# Minibinder design review: a bacterial four helix bundle protein

Target sequence: MKNFRTYQLAISFNREAAKLKLPAYLKDQLQRAAASIALNLAEGAGRFGRKDQRRFFNIALASLRECQAVLDLHSVENSPLKELADTLGAHLYKLMQAC

Starting binder: SRERLRRALRELERSAERLVEALPEAEAEELQRLAREVKRWLRAAFRLMASNEEAGDTVERLAMRVFEALDEASERIRS

Predicted starting complex, target first:
Amino acid sequence: MKNFRTYQLAISFNREAAKLKLPAYLKDQLQRAAASIALNLAEGAGRFGRKDQRRFFNIALASLRECQAVLDLHSVENSPLKELADTLGAHLYKLMQAC
Amino acid sequence: SRERLRRALRELERSAERLVEALPEAEAEELQRLAREVKRWLRAAFRLMASNEEAGDTVERLAMRVFEALDEASERIRS
Repeated sequence: MKNFRTYQLAISFNREAAKLKLPAYLKDQLQRAAASIALNLAEGAGRFGRKDQRRFFNIALASLRECQAVLDLHSVENSPLKELADTLGAHLYKLMQAC
Repeated sequence: SRERLRRALRELERSAERLVEALPEAEAEELQRLAREVKRWLRAAFRLMASNEEAGDTVERLAMRVFEALDEASERIRS
């Protein structure tokens, strides 16, 4: 499976985001955005047209940027999750370019 | 709730199995239909996992199986 790493990173990010302690409204926003990453990857993976795949992968990247904004606003000081977000972003960008 | 999560995981597993079983022979329209169904249950599982950390390994295993099947479906139709 050639996109294994990107899929694994998206799922790992979702699981780690679920563990983060946040006020309820930020937690809900983070979790919806994190799930959106994996779901748009799944949507793109199931598409036959490369431009259509790229569109969904771009939505996944935008959802990751939303997650990063939530993490920044909460001022999380020691954040392995922010590092995981950066790694996932690099892989998502590479996945989009291969379309 | 845990009961809703367990249902979502069962339905996710069943829908993934249908997609995998269809991969060798199904036409593109059927694969797209099965793909839409599996994605619906994947969404439910991810939302419920947020409040059920202990389900993480199971959701991950099923999600990776789903991604593999979706990639194979796309490659088969595209080739």

Nothing here is measured in a lab; every structure and outcome is a computational prediction.

## Round 1: M64->F

M64, on binder helix 3, packs against target F4, Y7, Q8 and I11. Per the model, M64->F probably impairs recognition, so the starting design remains the incumbent. F64 touches the same four residues, leaving the loss unexplained by contacts. A rigid ring may fit less comfortably than flexible methionine.

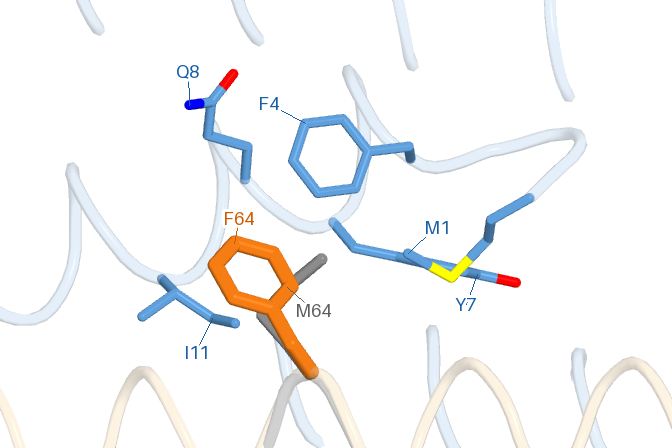
M64->F near target F4, Y7, Q8 and I11, with the old side chain gray, the new one orange and target residues blue. Each close-up shows one of several predicted models, with close polar atoms joined by dashes; the text follows the consensus of the predictions, so the two can differ.

## Round 2: R43->S and E60->V

Binder R43, on helix 2, touches target L39, while E60 lies against target I11 and forms a salt bridge with R15. There is reason to expect weaker binding from this pair, and it is dropped. S43 keeps L39, but V60 reaches only I11. Giving up R15 with nothing in exchange may be the cost.

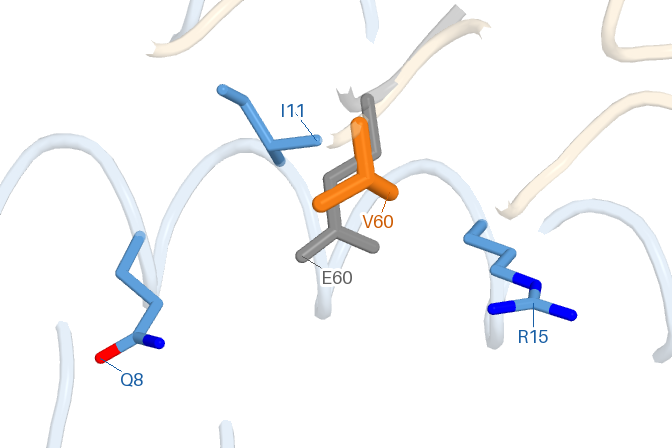
E60->V beside target Q8, I11 and R15.

## Round 3: E60->F

Binder E60, the helix 3 partner of target I11 and R15, now changes alone. This form is predicted to perform far better than the incumbent and replaces it. F60 packs against target I11, N14 and R15. A broad ring covering their nonpolar portions is apparently worth more than an exposed salt bridge.

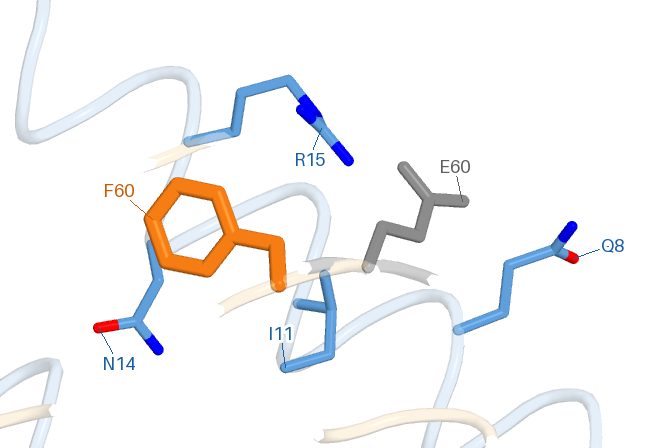
E60->F with target I11, N14 and R15.

## Round 4: F67->Y and I77->A

On binder helix 3, F67 sits among target Y7, I11, A38, L41 and A42, and I77 touches target F48. Put simply, the mutant is expected to stick much as before, so the incumbent stays. Y67 loses L41 but hydrogen-bonds to the A38 backbone, possibly an even trade. A77 still reaches F48.

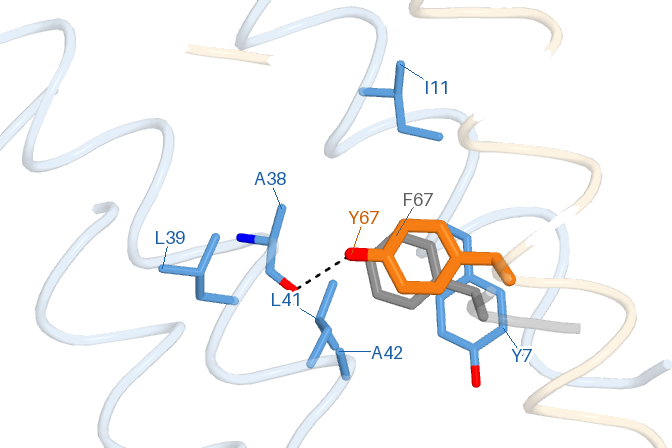
F67->Y among target Y7, I11, A38, L41 and A42.

## Round 5: G56->M and I77->V

Binder G56, on helix 3, has no steady target contact, and I77 rests on target F48. The pair seems to help predicted binding, and both mutations are kept. M56 reaches target A18, while V77 retains F48. Added nonpolar contact and replacement of a helix-weakening glycine are plausible reasons, though neither mutation is tested alone.

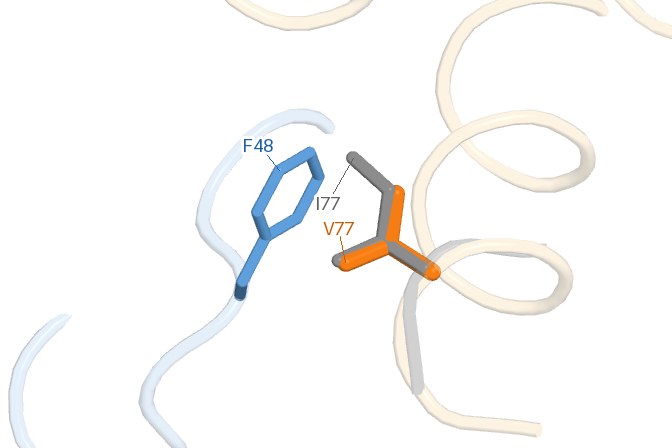
I77->V next to target F48.

## Round 6: R43->E and F67->M

In the incumbent, binder R43 touches target L39 and pairs with target E43, while F67 occupies the site between target Y7 and A42. For this variant, computed affinity stays level, and nothing is adopted. Binder E43 keeps L39 without the salt bridge, and M67 holds Y7, I11 and A42. The bridge appears dispensable, and methionine seems an adequate nonpolar filler.

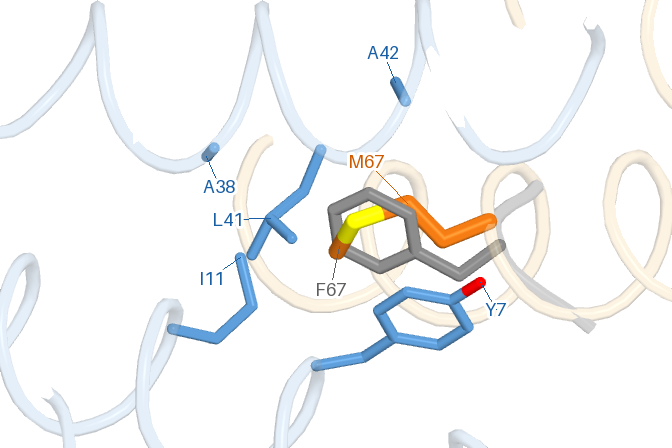
F67->M amid target Y7, I11 and A42.

## Round 7: K39->M and D71->E

Binder K39, on helix 2, touches target A42 and has a salt bridge and backbone hydrogen bond with E43, but lies near the like-charged R47. Binder D71, on helix 3, packs against and hydrogen-bonds to target Y7. Per the model, the pair probably enhances recognition, and it enters the incumbent.

M39 packs against target L39, A42 and E43 with no charge to repel R47. The longer E71 keeps Y7, reaches M1 and K2, and hydrogen-bonds to the K2 and N3 backbone and the N3 side chain. Either mutation could supply the gain.

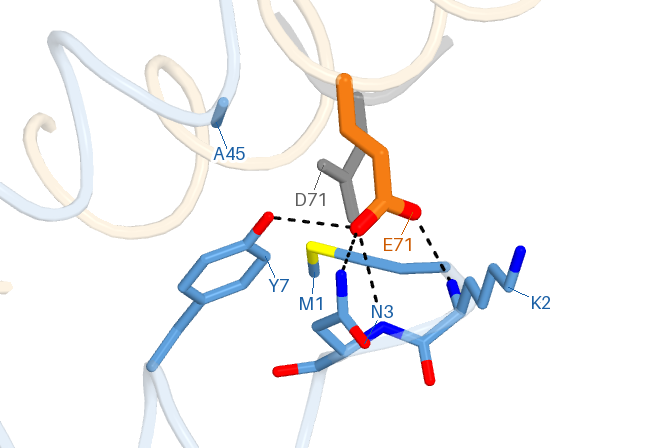
D71->E with target M1, K2, N3 and Y7.

## Round 8: F60->I and E68->D

Binder F60 covers target I11, N14 and R15, and E68, also on helix 3, touches target M1. There is reason to expect weaker binding, so both mutations are discarded. D68 keeps M1, but I60 misses N14, and binder M56 loses target A18. A smaller, branched side chain at 60 probably covers too little surface.

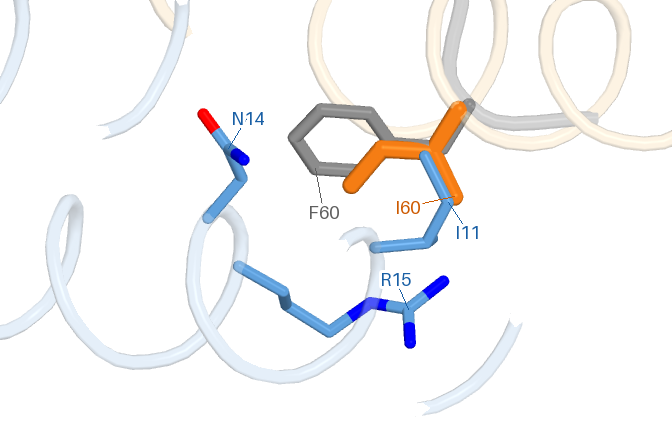
F60->I against target I11, N14 and R15.

## Round 9: Q32->R and F67->M

Binder Q32, on helix 2, lies against target F48, and F67 has its five target neighbours, including A38 and L41. This form is modelled on a par with the incumbent, which stands. R32 keeps F48, presumably because either long side chain can lie along the ring. M67 again sheds A38 and L41 at no evident cost.

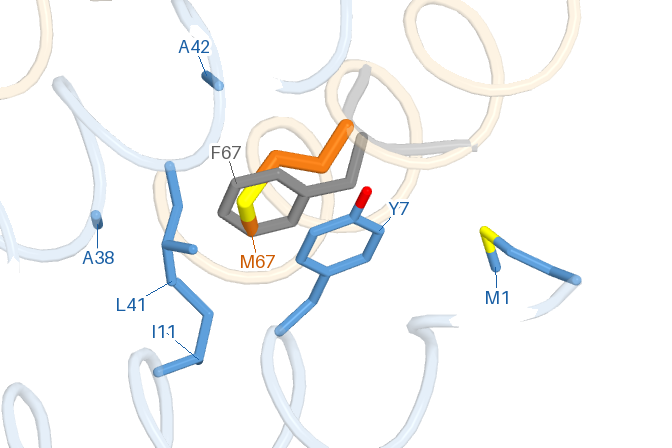
F67->M near target Y7, I11, A38, L41 and A42.

## Round 10: F60->E and F67->A

Binder F60 and F67 both touch target I11, with F60 extending to R15 and F67 to A42. Put simply, the double mutant is predicted to stick less tightly and is set aside. E60 regains the R15 salt bridge but loses N14, and A67 touches only target M1 and Y7. Round 3 suggests that reverting 60 could explain the drop, so alanine's share is uncertain.

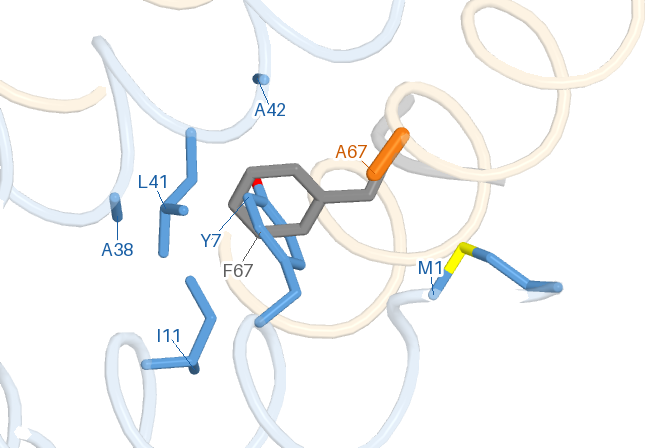
F67->A with target M1, Y7, I11 and A42.

## Round 11: F60->Y and E68->V

Binder F60 spans target I11, N14 and R15, while E68 meets only target M1. These mutations seem binding-neutral in the prediction and are not retained. Y60 preserves all three contacts, suggesting that the ring is what counts. V68 touches target M1 and F4, so charge at 68 looks unnecessary.

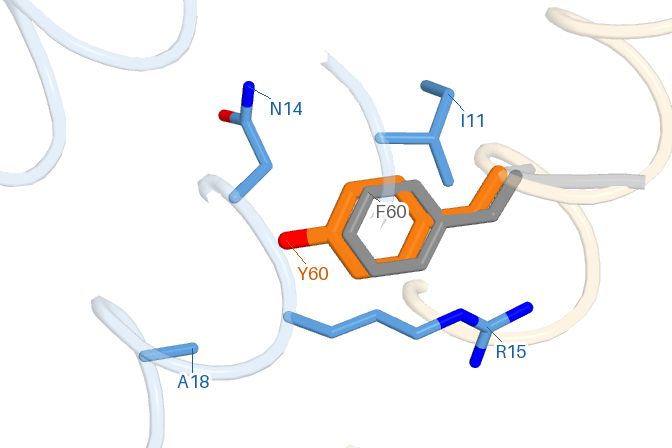
F60->Y over target I11, N14 and R15.

## Round 12: D57->Y and F67->Y

Binder D57, on helix 3, forms a salt bridge with target R15, and F67 contacts the patch around target I11 and A38. For this variant, predicted affinity falls, leaving the incumbent in place. Y57 finds no steady partner. Y67 leaves I11, A38 and L41 for N3, F4 and A45, and binder E71 loses its hydrogen bond to target Y7. Since Y67 is tolerated in round 4, the lost bridge is a suspect, but so is the ring's different placement.

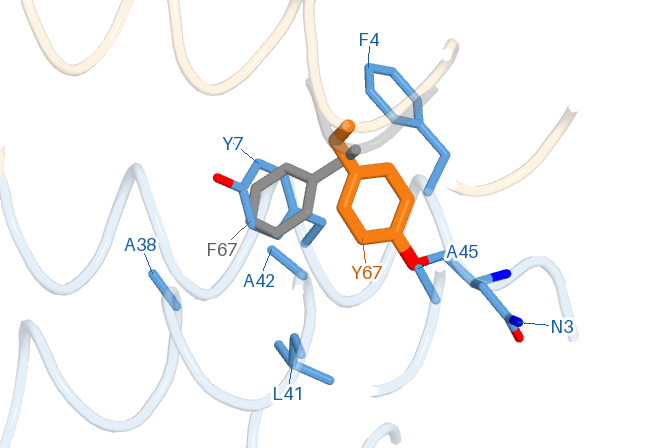
F67->Y near target N3, F4, Y7, A42 and A45.

## Round 13: F46->Y and F67->T

Binder F46, on helix 2, packs against target A35, A38 and L39, sharing A38 with F67. Per the model, the pair probably impairs recognition severely, and it is rejected. Y46 loses A35 and hydrogen-bonds to target Y7, while T67 keeps only Y7 and A42. Adding hydroxyls and reducing bulk likely disrupts this nonpolar centre, though the two effects cannot be separated.

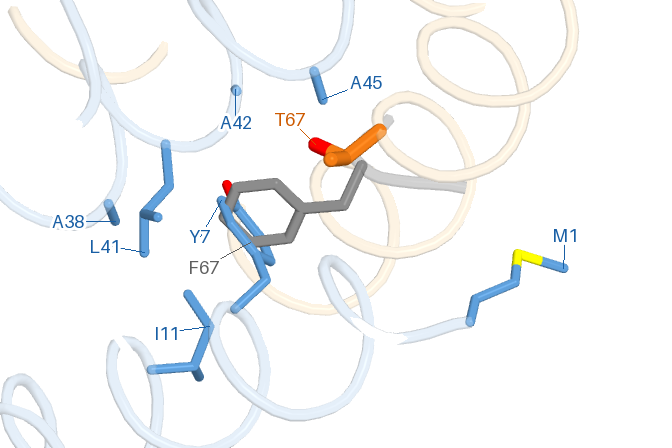
F67->T among target Y7, I11, A38, L41 and A42.

## Round 14: F67->L and E71->D

Binder F67 packs between target Y7 and A42, and E71 engages the target's first three residues and Y7. There is reason to expect binding that is neither stronger nor weaker, so the incumbent continues. L67 retains every contact but A38. D71 loses the backbone hydrogen bonds yet still bonds to N3 and Y7. Glutamate's extra reach may therefore matter little, which hints that M39 contributes in round 7.

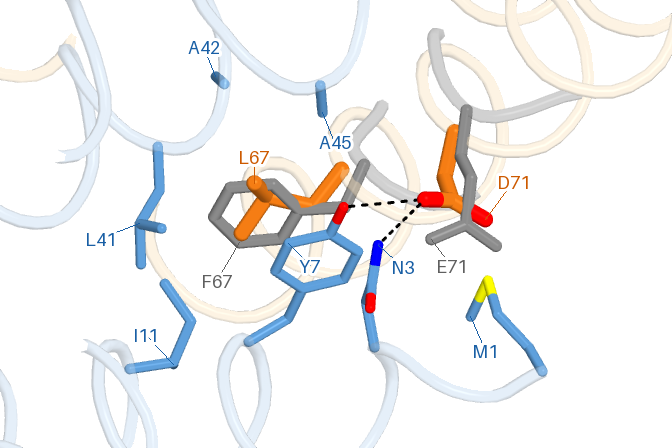
F67->L and E71->D with target N3, Y7, I11, L41 and A42.

## Round 15: L42->N and R78->D

Binder L42, on helix 2, touches target L39. R78, near the binder's C-terminus, hydrogen-bonds to target Q53 and the backbone of R47 and F48, despite lying against the positive R50. This form is predicted to perform worse than the incumbent and goes no further. N42 and D78 only graze the target, and binder F67 loses target I11 and A38. A more suitable charge near R50 evidently cannot offset the lost packing and hydrogen bonds.

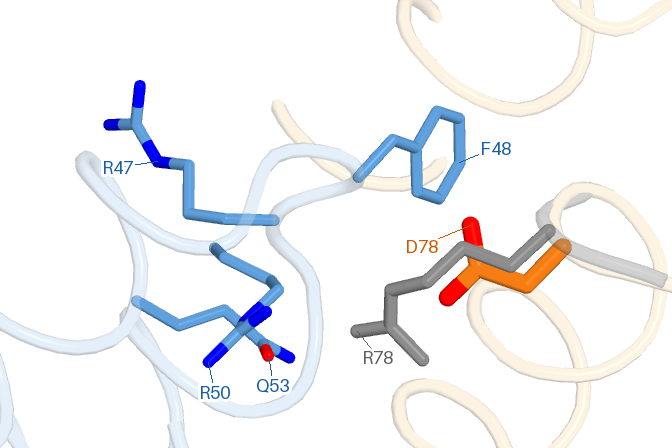
R78->D beside target R47, F48, R50 and Q53.

## Round 16: L31->R and F46->I

On binder helix 2, L31 just brushes target F48, while F46 covers target A35, A38 and L39. Put simply, the mutant is expected to stick far less tightly, and the incumbent holds. R31 packs against F48, but I46 trades A38 and L39 for N14, and binder M56 loses target A18. Losing the ring is a likely cause, although R31 may contribute.

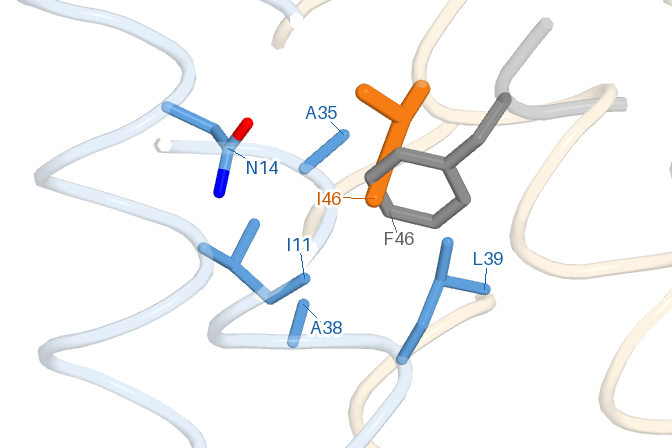
F46->I with target N14, A35, A38 and L39.

## The final design

The best design is the round 7 incumbent, carrying K39->M, G56->M, E60->F, D71->E and I77->V. Its interface is confidently modelled, and it is predicted to bind far better than the start.

Final binder: SRERLRRALRELERSAERLVEALPEAEAEELQRLAREVMRWLRAAFRLMASNEEAMDTVFRLAMRVFEALEEASERVRS

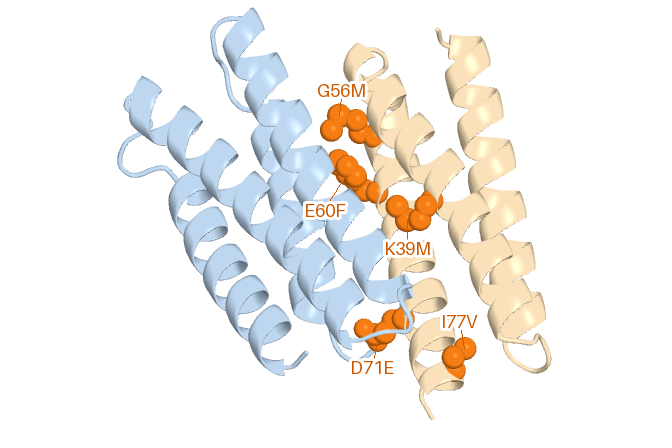
The final complex, with the target pale blue, the binder pale orange and side chains that differ from the start as orange spheres.

## What this target wants

The predictions favor a nonpolar centre with polar contacts at its edges. The clearest preference is an aromatic ring at binder 60, over target I11, N14 and R15. They also favor F46 against target A35, A38 and L39, and M64 against F4, Y7, Q8 and I11. Binder 67 accepts F, M or L, with mixed results for Y. M39 and M56 extend the packing, though each arrives with a second mutation.

At the edges, the predictions support D57 for target R15, either acid at binder 71 for target N3 and Y7, and R78 for the loop at target R47 and F48. Binder positions 32, 43, 68 and 77 appear more permissive.

They argue against F at 64 and E at 60. From paired mutations alone, they also discourage V or I at 60, Y or I at 46, A or T at 67, Y at 57, and N42 together with D78.